Side-chain changes in a minibinder against a bacterial antibiotic biosynthesis monooxygenase

The helical site on this bacterial antibiotic biosynthesis monooxygenase posed a problem of mixed chemistry. Alanines, a proline and branched aliphatic residues lay among histidines and charged groups, so a binder had to cover nonpolar surface while accommodating polar neighbors.

Target sequence: MSKVEHHSRNSEREVMLVISIQTIPGKGHEQIAAYEKLAPLVRAEQGCLQYDLHSVVGDENRFVLIERWASTEALATHDVTPHMIAADAHSPSFRVAPARVLQLVPDSLA

Starting minibinder, 89 residues: SEAERVIKKFKNKHVREFIRRLMREKGLTLKELETIYEISKLFGLNNLQIKYFLLMTVYMKQGFSNEEANEKFEKERKEEIEPKEAEDR

Structure prediction before any mutation:
């Protein structure tokens, strides 16, 4: 009983990503358009809990993407989907640099 | 053939030959190619981006992580570009 509960809890931890995106000046609309094409595909993936793009107030060329995944396995599968490979091929055309990624784990006291 | 019908949707002849090689030698499937075409069209990918997509698909089938596959792509791209430019001079 406790052994099964511990194993299930340990193997099913959520992963959260906070992704900072800076577009080339004047190309913020391209980030939004790419997200609109991509998001339905990502949200259909097994284990996708959240995939939301936010604009930064006061900066039309800066965005934050919030992702939550049911497990590290779900995130790893996401990274190799055809639509993410295509998105990664496409994003340098409108971003100044690769997005900066923070991978977060839940605080055990929260 | 059904493969050739899908291959012909890619307008660049070098991309088409690259696809044929990947299908023949690296196990790229028709279903994968159809997916690559439709998503490339959706994002409006250019020829270099399509080659990236094709090669990354193959690397990931071989078991490489996204990070490892990107490292392999960058190494091969750098080697291919630099030798060809030197030869063309």
């Amino acid at each position: 009983m406790s052994k099964v509960e511990h194993h299930s809890r340990n193997s099913e931890r959520e992963v959260m990503l906070v992704i900072s995106i800076q577009t080339i000046p004047g190309k913020g609309h391209e980030q939004i358009a790419a997200y609109e094409k991509l998001a339905p595909l990502v949200r259909a993936e097994q284990g996708c809990l959240q995939y939301d793009l936010h604009s930064v107030v006061g900066d039309e060329n800066r965005f934050v993407l919030i992702e939550r995944w049911a497990s590290t396995e779900a995130l790893a599968t996401h990274d190799v989907t055809p639509h993410m490979i295509a998105a990664d091929a496409h994003s340098p055309s409108f971003r100044v640099a690769p997005a900066r990624v923070l991978q977060l784990v839940p605080d055990s006291l929260a | 053939s059904e493969a050739e019908r899908v291959i012909k949707k890619f307008k660049n002849k070098h991309v088409r030959e690259f696809i044929r090689r990947l299908m023949r030698e690296k196990g790229l499937t028709l279903k994968e190619l159809e997916t690559i075409y439709e998503i490339s069209k959706l994002f409006g990918l250019n020829n270099l981006q399509i080659k990236y997509f094709l090669l990354m698909t193959v690397y990931m089938k071989q078991g490489f992580s996204n990070e490892e596959a990107n490292e392999k792509f960058e190494k091969e791209r750098k080697e291919e570009i630099e030798p060809k430019e030197a030869e063309d001079r």

All structures, and all judgments of whether a change strengthened, weakened or preserved binding, were computed rather than measured. Each mutant was made from and compared with the current lead, initially the starting design.

The Thr35→Ser change seemed to hurt predicted binding. In binder helix 3, Thr35 had rested against target Pro82, whereas the serine mutant could not be placed reliably. Serine keeps the hydroxyl but lacks the methyl group, which may have supplied useful contact with the proline ring. Threonine was retained.

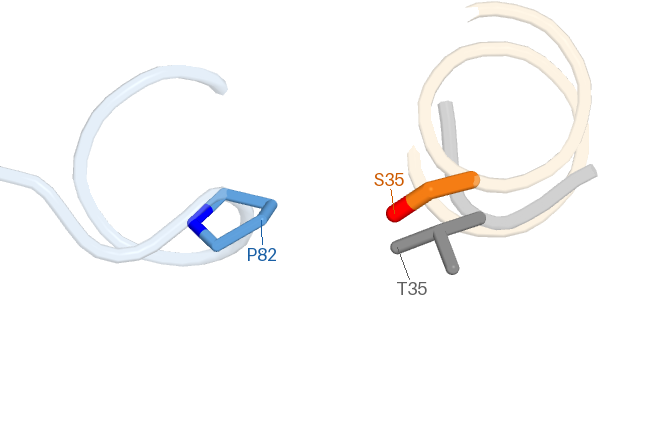
Thr35→Ser beside target Pro82, with the old side chain in gray, the new one in orange and target residues in blue. Throughout, dashed lines are the polar contacts of just the one model drawn; a bond that most other predictions lack is treated as absent in the text.

The computed binding call for Leu45→Met was a large loss. Leu45, in a binder loop, had touched target Ala86 and His90, and methionine left the binding mode uncertain. A flexible, unbranched chain may have matched this surface less well, and leucine stayed.

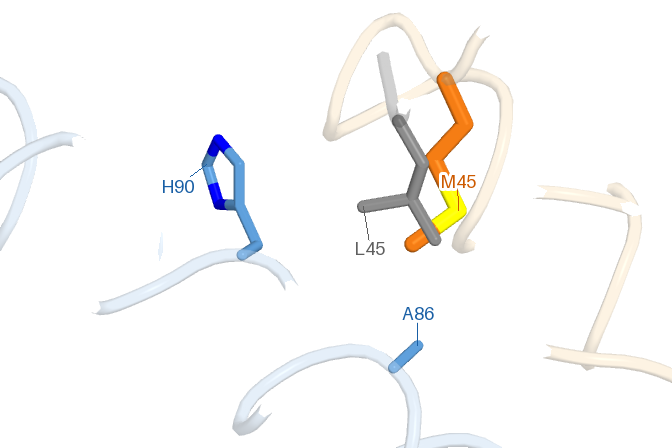
Leu45→Met with target Ala86 and His90.

The Ile39→Leu mutation severely compromised predicted affinity and was set aside. Ile39 in binder helix 3 had covered target Pro82 and His83. Leucine is equally large and nonpolar but branches farther from the backbone. Without a dependable model of the mutant complex, the contacts did not explain the loss.

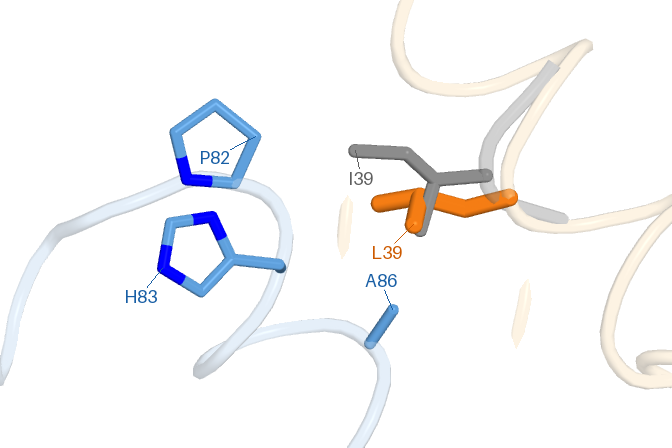
Ile39→Leu, superimposed on the earlier design's pose, with target Pro82, His83 and Ala86.

The Asn66→Tyr change appeared to do little to modelled binding. Asn66 in binder helix 5 had only grazed target Asp79 and Asp88, and tyrosine merely brushed Asp88. Neither side chain seemed to engage the target enough to matter, so the current lead stood.

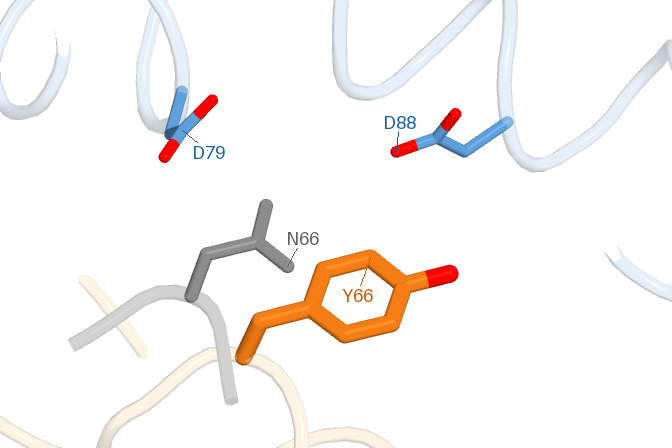
Asn66→Tyr with target Asp79 and Asp88.

For Met60→Tyr, the prediction was a large gain in binding. Both side chains reached from binder helix 4 to target Val80 and Ile85, and in the mutant, binder Phe43 also met target Ala87. The broad, rigid ring probably covered the two aliphatic residues better than methionine had. This mutant became the current lead.

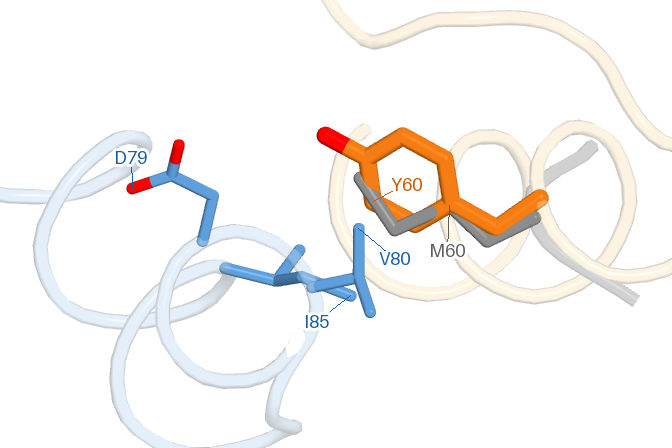
Met60→Tyr with target Asp79, Val80 and Ile85.

The Tyr60→Arg mutation sharply reduced expected affinity. Where binder Tyr60 had lain against target Val80 and Ile85, arginine gave no trustworthy arrangement. Its charged tip was presumably a poor partner for that nonpolar patch, and tyrosine was kept.

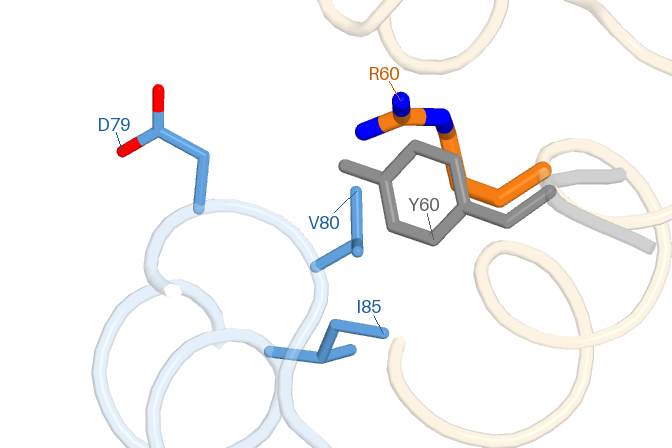
Tyr60→Arg with target Asp79, Val80 and Ile85.

The Leu42→Ile change left predicted binding about the same and was not carried forward. In binder helix 3, either residue leaned on target Lys37 and hydrogen-bonded to it through the binder backbone. That bond requires no particular side chain, which may explain the tolerance.

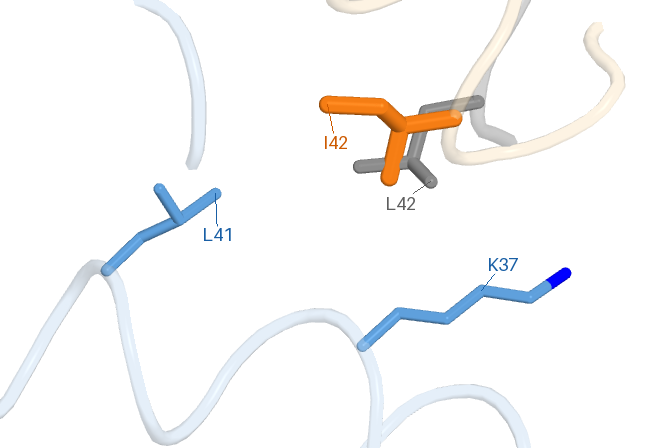
Leu42→Ile with target Lys37 and Leu41.

The computed verdict on Tyr60→Glu was a large loss of binding. The binder gave up the ring that had covered target Val80 and Ile85, and its position became uncertain. Stripping water from a carboxylate beside these residues would likely be costly. The change was dropped.

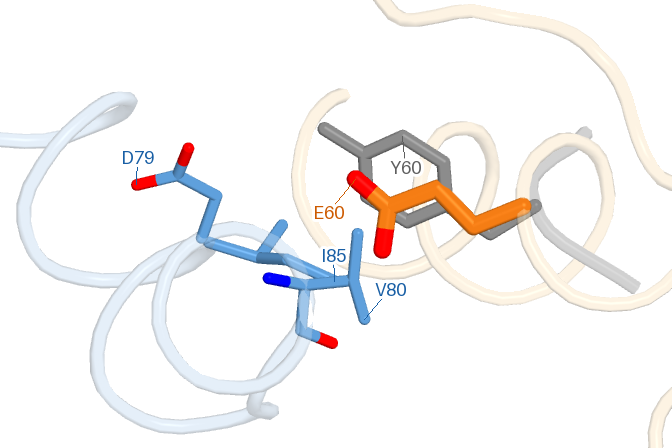
Tyr60→Glu, overlaid on the earlier design's pose, with target Asp79, Val80 and Ile85.

The Phe43→Asn mutation greatly weakened predicted affinity. From binder helix 3, Phe43 had spanned target Leu38, Ala86, Ala87 and His90, but the mutant yielded no convincing complex. Small, polar asparagine probably could not bridge these two stretches of the target, and phenylalanine remained.

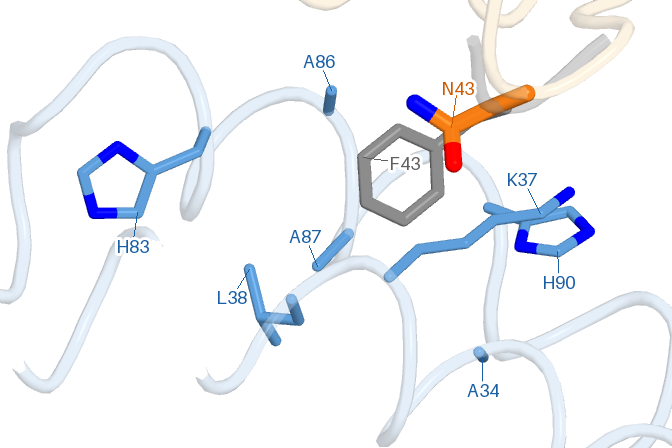
Phe43→Asn, laid onto the earlier design's pose, with target Lys37, Leu38, Ala86, Ala87 and His90 among the residues drawn.

The Tyr60→Asp change seemed to hurt modelled binding badly and was discarded. No reliable placement survived the removal of the binder's ring from target Val80 and Ile85. Nearby target Asp79 might have repelled an acid, but arginine had also fared poorly, making lost nonpolar contact the simpler common explanation.

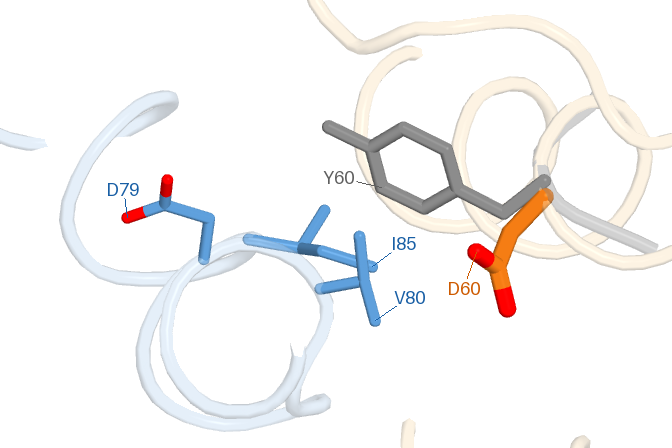
Tyr60→Asp, superimposed on the earlier design's pose, with target Asp79, Val80 and Ile85.

The binding prediction for Leu45→Trp was a large loss. Leucine had fitted the binder loop against target Ala86 and His90, while the tryptophan mutant could not be positioned with confidence. Together with the methionine result, this suggested that shape mattered here beyond hydrophobicity alone. Leucine again stayed.

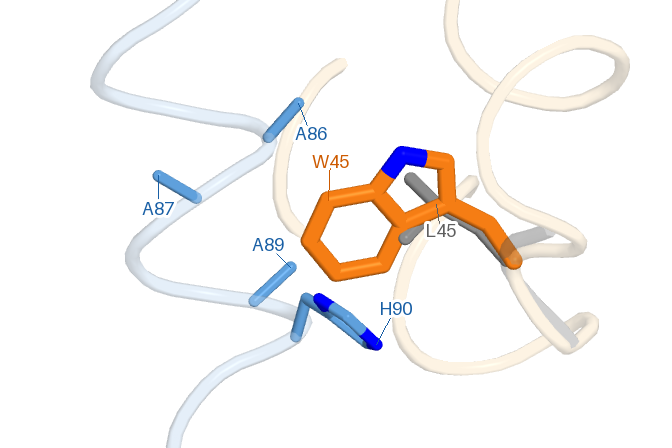
Leu45→Trp, overlaid on the earlier design's pose, with target Ala86, Ala87, Ala89 and His90.

The Asn66→Lys mutation boosted predicted affinity. Asn66 in binder helix 5 had made no consistent contact, whereas lysine formed a salt bridge with target Asp88. Its reach and positive charge apparently allowed a pairing unavailable to neutral asparagine or tyrosine. Lys66 joined Tyr60 in the current lead.

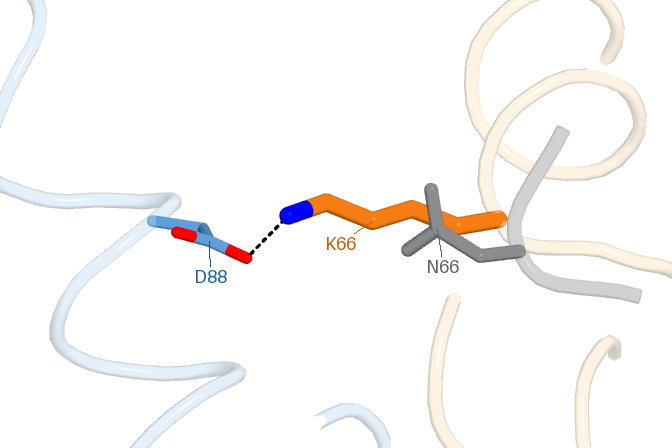
Asn66→Lys with target Asp88.

The Gln49→Asn change appeared to impair computed binding and was not adopted. Gln49 in binder helix 4 had contacted target Ala89. The shorter asparagine kept that contact and hydrogen-bonded to the Ala89 backbone, so the contacts did not account for the decline.

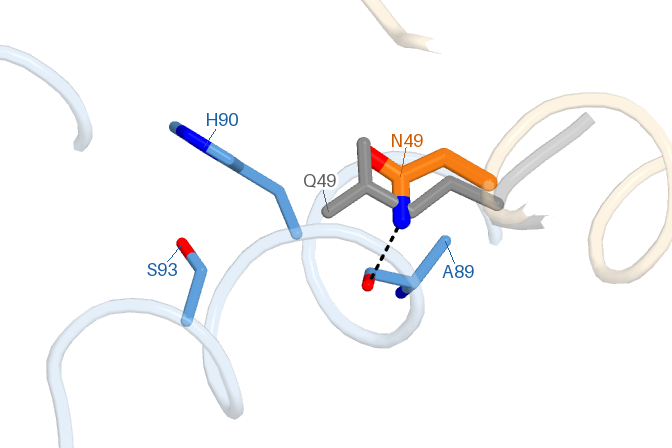
Gln49→Asn with target Ala89, His90 and Ser93.

The call for Gln49→His was a loss of predicted binding. Histidine preserved the binder's contact with target Ala89, added one with His90 and hydrogen-bonded to Ser93. These additions left the poorer outcome unexplained, and glutamine was retained.

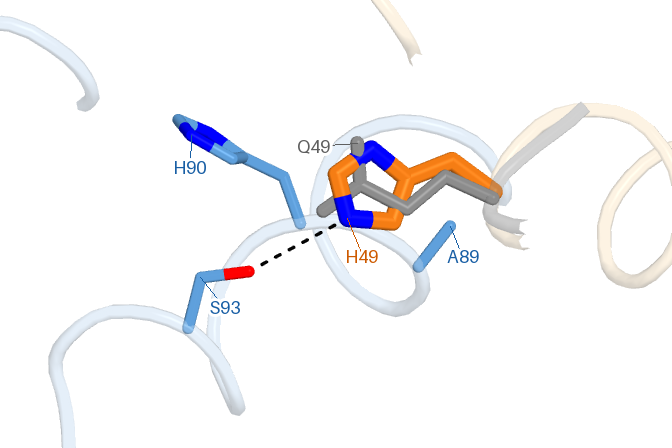
Gln49→His with target Ala89, His90 and Ser93.

The Ile39→Leu mutation, now made alongside Tyr60 and Lys66, raised expected affinity and was carried forward. Leucine met target Pro82 and His83 as isoleucine had. Binder Leu42 and Phe43 gained packing against target Lys37, while Phe43 lost its contact with target Ala87. The same change had been very unfavorable in the starting design. A better-anchored interface may have accommodated a small shift of helix 3, although the roles of Tyr60 and Lys66 in this reversal were not separated.

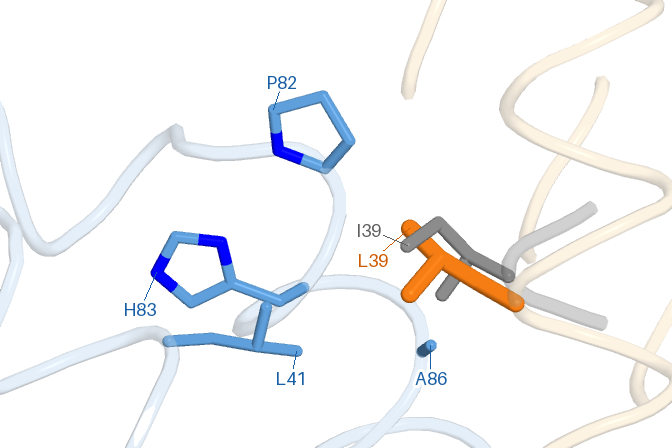
Ile39→Leu with target Leu41, Pro82, His83 and Ala86.

The Gln49→Ile change seemed to hurt predicted binding severely and was rejected. In the current lead, binder Gln49 both touched target Ala89 and hydrogen-bonded to its backbone. Isoleucine kept only the packing, and binder Tyr52 lost contact with target Ile85. Both losses may have contributed, though the asparagine result indicated that the hydrogen bond alone was insufficient.

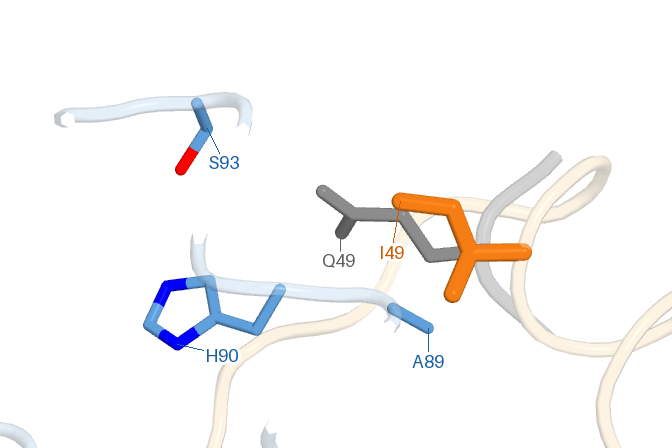
Gln49→Ile with target Ala89, His90 and Ser93.

The best design overall carried Ile39→Leu/Met60→Tyr/Asn66→Lys. It ranked far above the start in predicted binding, and its interface was modelled with confidence.

Final sequence: SEAERVIKKFKNKHVREFIRRLMREKGLTLKELETIYELSKLFGLNNLQIKYFLLMTVYYKQGFSKEEANEKFEKERKEEIEPKEAEDR

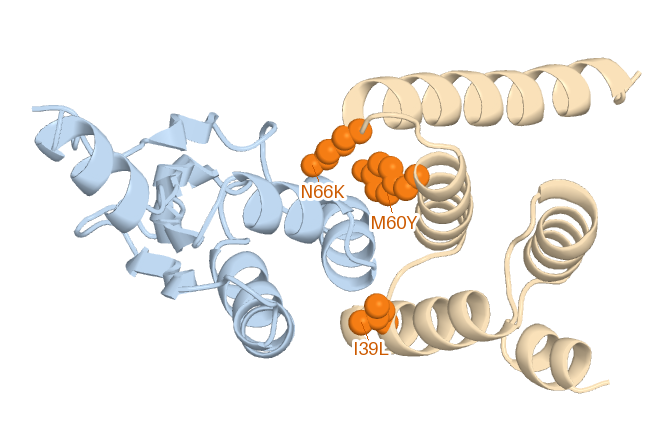
The whole final complex, with the target in pale blue, the binder in pale orange and the side chains that differ from the start as orange spheres.

The predictions favored a largely nonpolar binder face with closely matched shapes. They preferred aromatic rings at binder Tyr60, over target Val80 and Ile85, and at binder Phe43, against target Lys37, Leu38 and Ala86. Binder Leu45 suited target Ala86 and His90, and binder Thr35 suited target Pro82. Leucine was preferred at binder position 39 only in the design carrying Tyr60 and Lys66, while position 42 accepted leucine or isoleucine. Binder Tyr52, Phe53 and Met56 completed the surface around target Ile85 but were never varied.

Among polar contacts, the predictions favored binder Lys66 opposite target Asp88 and binder Gln49 at the backbone of target Ala89. Within the binder, they argued against a charge of either sign at position 60, asparagine at 43, methionine or tryptophan at 45, serine at 35, and asparagine, histidine or especially isoleucine at 49.